# Fitting a nanobody to the copper chaperone PCu(A)C

This site on PCu(A)C, a copper chaperone from *Povalibacter* sp., posed the problem of recognizing a largely nonpolar surface. Methionine-rich strands lay beside a loop of alanine, proline and glycine, offering few side chains for hydrogen bonding.

Target sequence: MKPRRSLLMAALALIALHGCGQAQGPSVTVRDAWSPAAPPGAAVVAIYGELIADRDDVLIRIRTPAADRVELHATSEENGMMKMRPVTRLELKAGTPVQLAPGGMHLMVMGLHEPIAAGGEIPVTFEFEHAGKIAVSARVNAPQ

Starting nanobody: EVQLVESGGGLVQAGGSLRLSCVASGIDKDGLPIAWYRQPPGNERDWVATIIDTEGLYADSVKGRFTVSRDNAKNTLYLQMNSLEPEDTATYYCWDIMGDIWGQGTLVTVSS

Computed backbone of the complex, before any changes:
Amino acid sequence: MKPRRSLLMAALALIALHGCGQAQGPSVTVRDAWSPAAPPGAAVVAIYGELIADRDDVLIRIRTPAADRVELHATSEENGMMKMRPVTRLELKAGTPVQLAPGGMHLMVMGLHEPIAAGGEIPVTFEFEHAGKIAVSARVNAPQ
Amino acid sequence: EVQLVESGGGLVQAGGSLRLSCVASGIDKDGLPIAWYRQPPGNERDWVATIIDTEGLYADSVKGRFTVSRDNAKNTLYLQMNSLEPEDTATYYCWDIMGDIWGQGTLVTVSS
């Protein structure tokens, strides 16, 4: 029995897929999305993570089926005062990670439809002008 | 260290009103999300209301009766409670969502 050309076909397909797959990767990556634990019945939770774009882009919208809406907010400190304000557009510079972290920028998930337990997930879709829609799941941490 | 201190609780008759205060200390907070929770005797904590910047979100059981507001100059969050009912009897807590910090609570007792 000759080894069918399926091994050669698989090798050729793998070479083609390598070239195509590398060209087709998403231009924005969302990494390590997570949410702190929240008390039972919480209607508002925060989501953190990291955004990194391969080319300049703009985050223009965030959505989740788990809640009424999601907003991007920025926190800063000015003269001993922590200020938080909504951000409607976030510019991403190619190659420069944007951190969503406690004390900085973050997502506010508002109007949760159902309680989300520790170890659960919150589905989130980021919408970028160039990259389009990027869907991730944010892990909900356990209480300390 | 940030601390939250609730006040304004007390005994009130059904149909009455109270205003609770939540004062933040240690660092002033502007626009940060703060929530009101309540724990009825012998029960779990229930969400009551949340303020984000200037917008209030409310549990269905308190909509139209309770109003949340803030005075950033005094670093104080308020919960105005109107048309109080005996089932509103609880210890009321404020919670700093971003910092995961709770106040010690203030007791509200609504008598029939």

The binder's CDR1 loop ran along target Met81 to Met84, CDR2 met target Val44, Arg69 and Met110, and CDR3 reached from target Pro39 to His106. Numbering is sequential along each chain. All structures and binding outcomes were computed, and none was measured. Each mutant was made from and compared with the incumbent, the best design up to that point.

## I27H and D30L

Predicted affinity was reduced after I27H and D30L. Binder Ile27 had rested on target Met82, while binder Asp30 had formed backbone hydrogen bonds with target Met82 and Met84 and a salt bridge with Arg85. His27 found no lasting partner, Leu30 only grazed Met82, and the binder shifted. Either substitution could have been responsible.

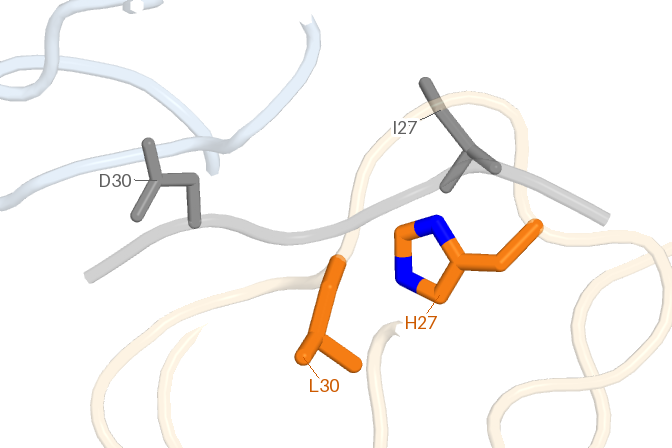
I27H and D30L, with the old binder overlaid on the new pose: old side chains are gray, new ones orange, and target residues, in views that include them, blue. Here and below, any dashes link polar atoms that lie close in one sampled model; a bond that most other predictions lack is treated as absent in the text.

## L57Y

The binder carrying L57Y was predicted to bind far less well than the incumbent. Leucine had lain against target Met110, whereas tyrosine met Gly111. The binder moved and CDR1 lost contacts with target Met81 and Met82, suggesting that the ring was hard to accommodate in this design.

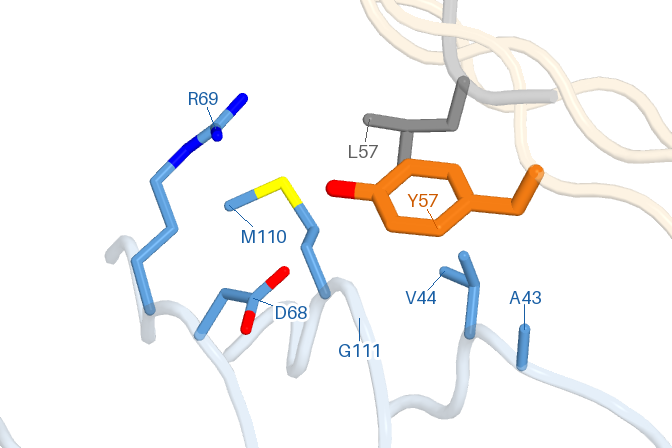
L57Y beside target Val44, Arg69, Met110 and Gly111.

## E55S

For modelled binding, E55S was highly detrimental. Binder Glu55 had formed a salt bridge with target Arg69, and the short, neutral serine kept no stable contact. CDR1 contacts also rearranged, so the charge pair may have helped orient the whole binder.

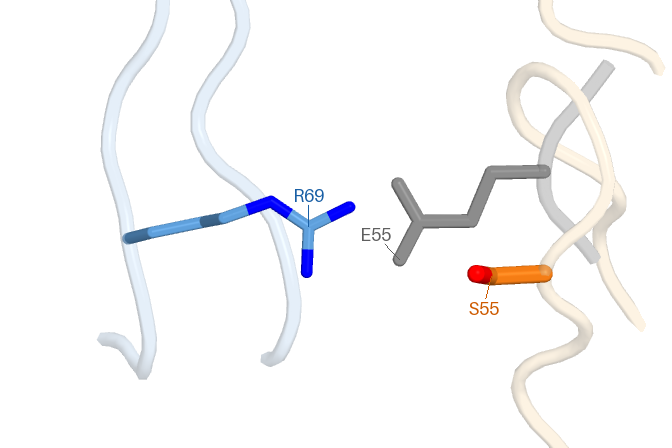
E55S beside target Arg69.

## D28N and K29N

In the D28N and K29N mutant, the computed association was weaker than in the incumbent. Binder Asn28 preserved the contacts with target Met81 and Met82, while Asn29 gave up only a glancing touch on Met82. The cost may have been indirect, since binder Asp30 lost its backbone hydrogen bonds to that strand.

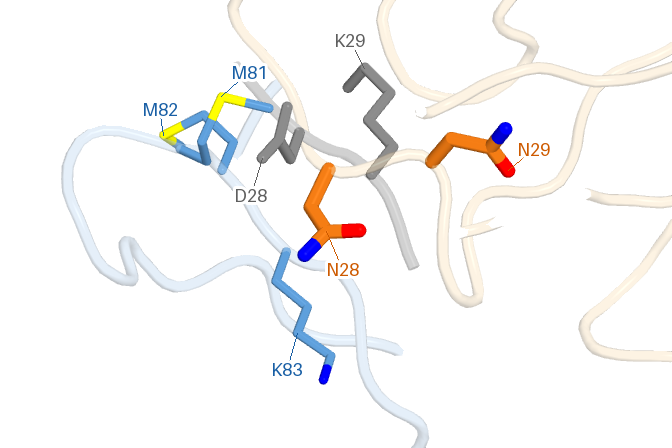
D28N and K29N near target Met81, Met82 and Lys83, with the old binder overlaid on the new pose.

## M98I

With M98I, the binder's predicted hold was weaker. Methionine had contacted target Ala46, Tyr48 and His106. Isoleucine met His106 and Met108 and hydrogen-bonded through its backbone to Tyr48, but the pose changed and binder Asp30 lost its backbone pairing. Branching next to the backbone may have suited this position poorly.

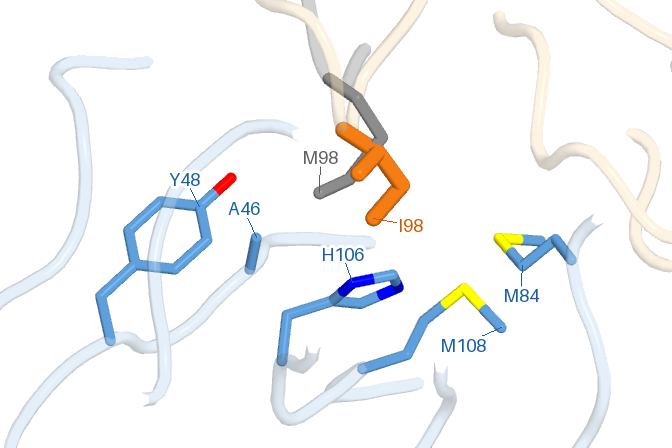
M98I among target Ala46, Tyr48, His106 and Met108.

## L32A and M98I

In the L32A and M98I mutant, the modelled interaction was greatly weakened. Binder Leu32 had covered target Met84, which alanine scarcely reached, and binder Ile98 again engaged target Tyr48 and His106. The penalty exceeded that of M98I alone, implying that the bulk of Leu32 mattered.

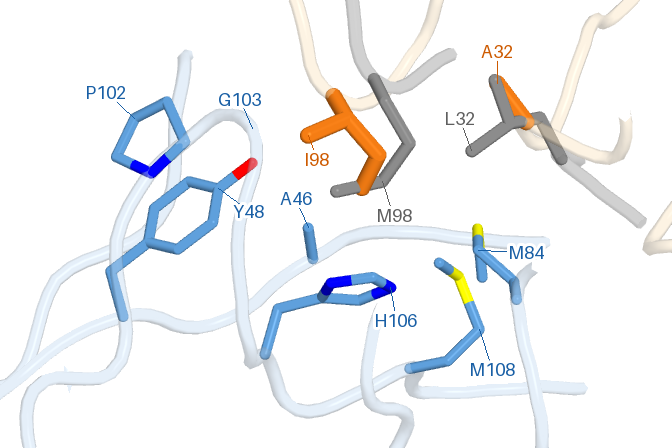
L32A and M98I near target Tyr48, Met84 and His106.

## G31D and P33F

Predicted affinity fell steeply after G31D and P33F. Binder Gly31 had brushed target Met84, and binder Pro33 had nestled against target Met84 and Met108. No reliable pose emerged to explain the loss, although replacing glycine and proline could have altered the loop's shape.

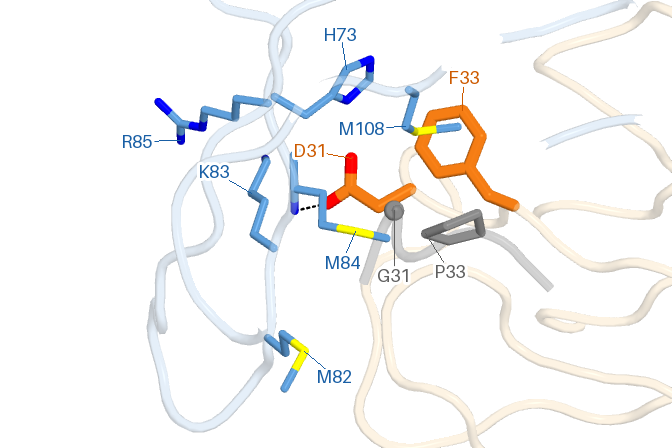
G31D and P33F near target Met82, Met84 and Met108.

## T50K

The T50K mutant fell far short of the incumbent in computed binding. Binder Thr50 had sat against target Val44. The mutant could not be placed with confidence, but a long, charged lysine would plausibly fit badly against that nonpolar side chain.

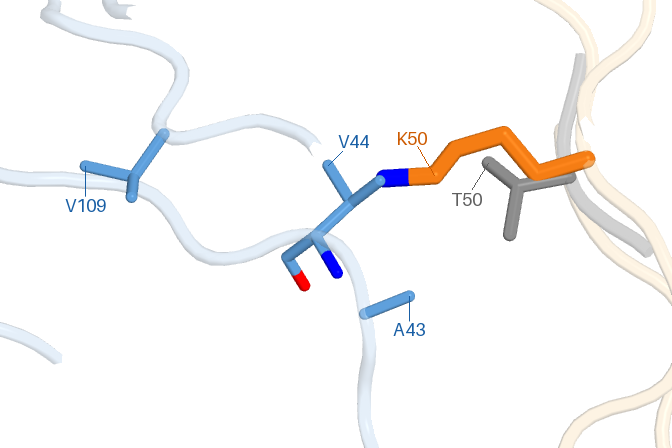
T50K, overlaid on the earlier pose, near target Ala43, Val44 and Val109.

## I52N

I52N was very harmful to predicted binding. Binder Ile52 had bridged target Val44 and Met110. The new pose was uncertain, leaving only the inference that a polar amide was a poor replacement for hydrocarbon on this patch.

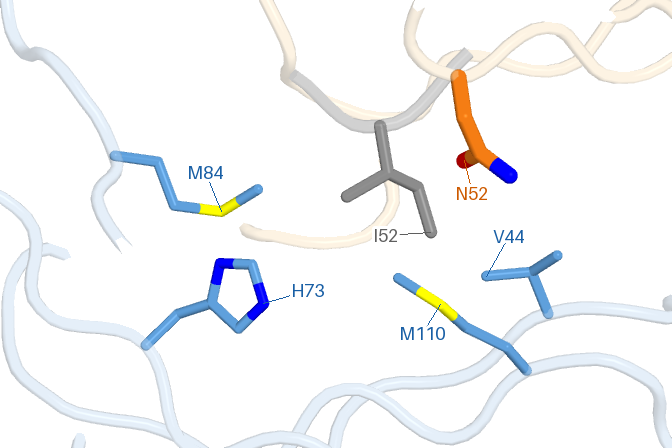
I52N near target Val44, Met84 and Met110.

## M98L

With M98L, the predicted association was stronger than in the incumbent, and the substitution was carried forward. Leucine kept the contact with target His106 and exchanged Ala46 and Tyr48 for Met108. Isoleucine had also reached Met108, but leucine did so without displacing the binder, perhaps because its branch lies farther from the backbone.

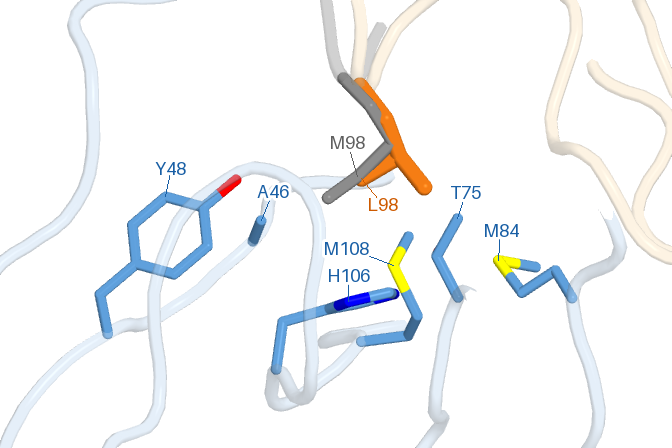
M98L among target Ala46, Tyr48, His106 and Met108.

## L57M and L98A

In the L57M and L98A mutant, the modelled hold was much weaker. Binder Leu57 had only skimmed target Val44 and Gly111 in the new incumbent, and methionine settled on Val44. Binder Ala98 gained backbone hydrogen bonds to target Tyr48 and Gly103 but lost Met108. The binder shifted and its salt bridge to target Arg69 broke, losses that apparently outweighed the gains.

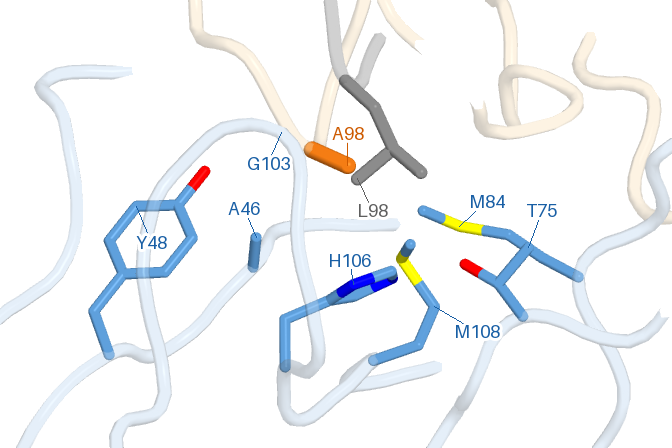
L98A near target Tyr48, Gly103, His106 and Met108.

## G31D and L57D

Expected affinity was sharply reduced after G31D and L57D. Binder Gly31 had lain near target Met84, and binder Leu57 near target Val44. Carboxylates may have been costly beside these nonpolar groups, but there was no dependable pose, and neither substitution was tested alone.

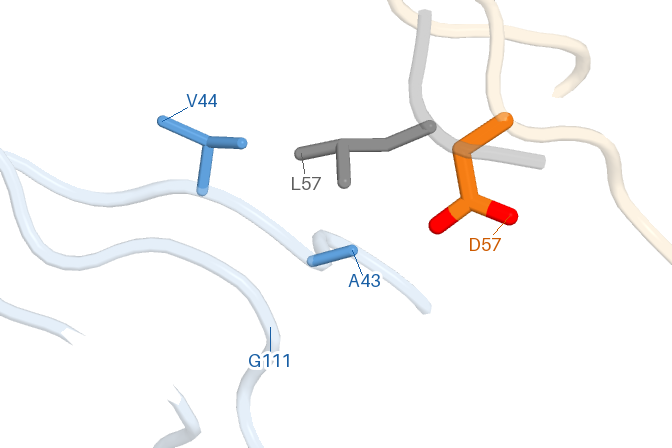
L57D near target Ala43, Val44 and Gly111.

## I97V and D100R

The binder carrying I97V and D100R outperformed the incumbent in predicted binding and replaced it. Binder Val97 retained isoleucine's contact with target Val44. Binder Asp100 had lacked a steady partner, whereas arginine lay against target Pro36 and hydrogen-bonded to the backbone of Ala37. Its reach offered a plausible explanation, although the two substitutions were never separated.

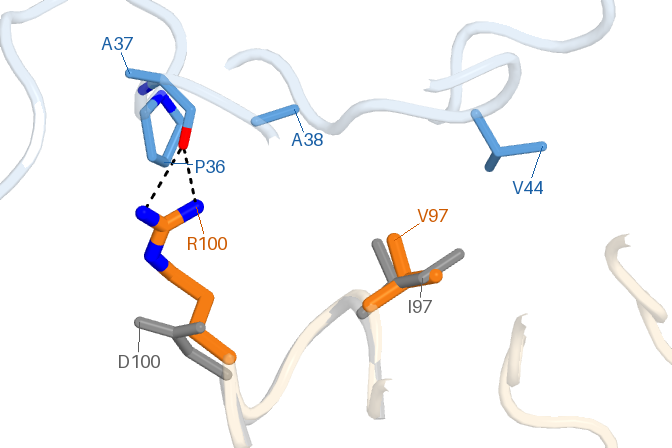
I97V and D100R beside target Pro36, Ala37 and Val44.

## L57Y with Val97, Leu98 and Arg100

This time, L57Y left the computed association about as strong as in the incumbent, which was retained. Tyrosine spread over target Val44, Met110 and Gly111, a patch leucine had hardly engaged, while binder Ile52 moved from Val44 to target Met84 and Met108. Tolerance of the ring seemed to depend on the rest of the binder.

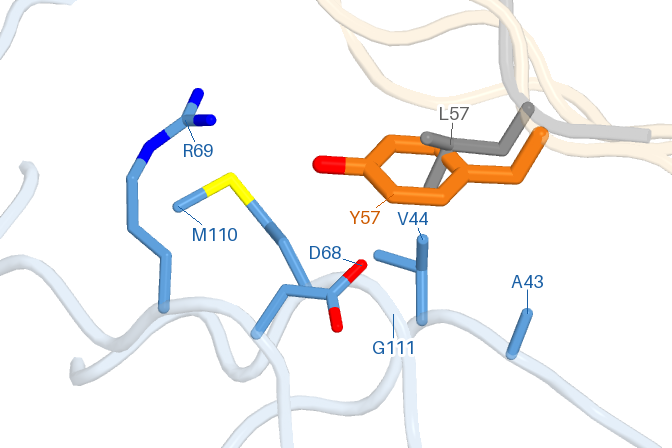
L57Y near target Val44, Met110 and Gly111.

## E55N and L57N

Together, E55N and L57N were strongly detrimental to modelled binding. Neither asparagine held a contact, so the salt bridge from binder Glu55 and the light touch of Leu57 were gone. In the altered pose, binder Asp53 paired with target Arg69 instead, evidently without making up the loss.

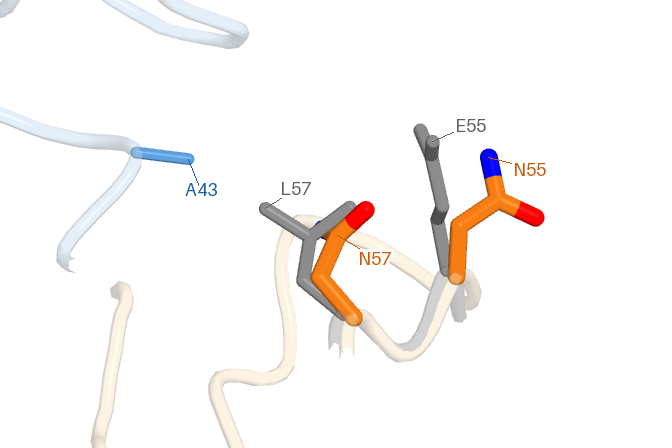
E55N and L57N near target Ala43, with the old binder overlaid on the new pose.

## W95V

In the W95V mutant, predicted binding was far weaker than in the incumbent. Binder Trp95 had leaned on target Pro39, whereas valine made no persistent contact, and CDR1 rearranged along its partner strand. The broad indole probably gave the proline ring a surface that valine could not supply.

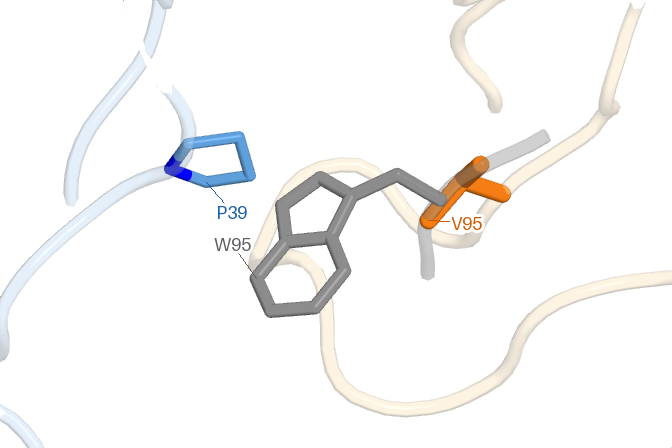
W95V beside target Pro39.

## What the target asked of a binder

The best design combined I97V, M98L and D100R. It had a confidently modelled interface and was predicted to bind far better than the starting nanobody.

Final sequence: EVQLVESGGGLVQAGGSLRLSCVASGIDKDGLPIAWYRQPPGNERDWVATIIDTEGLYADSVKGRFTVSRDNAKNTLYLQMNSLEPEDTATYYCWDVLGRIWGQGTLVTVSS

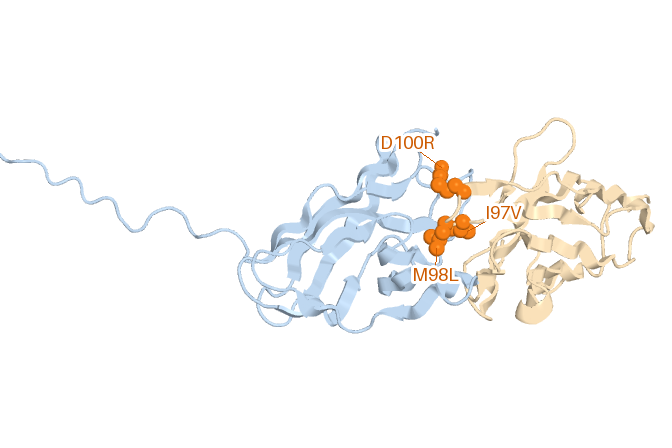
The final complex, with the target pale blue, the binder pale orange, and the I97V, M98L and D100R side chains as orange spheres.

The predictions favored nonpolar packing at the center: binder Trp95 on target Pro39, binder Thr50 and Ile52 on target Val44, binder Leu32 and Pro33 on target Met84, and binder Leu98 on target His106 and Met108. Around it they favored CDR1 backbone pairing with target Met82 and Met84, an acidic binder Glu55 facing target Arg69, and a long binder Arg100, introduced with Val97, reaching target Pro36 and Ala37.

They disfavored charges or amides against the target's Val44 patch, isoleucine at binder position 98, and mutants that shrank the large hydrophobic side chains or disturbed CDR1. Tyrosine at binder position 57 was at best tolerated, even when it covered more of the target.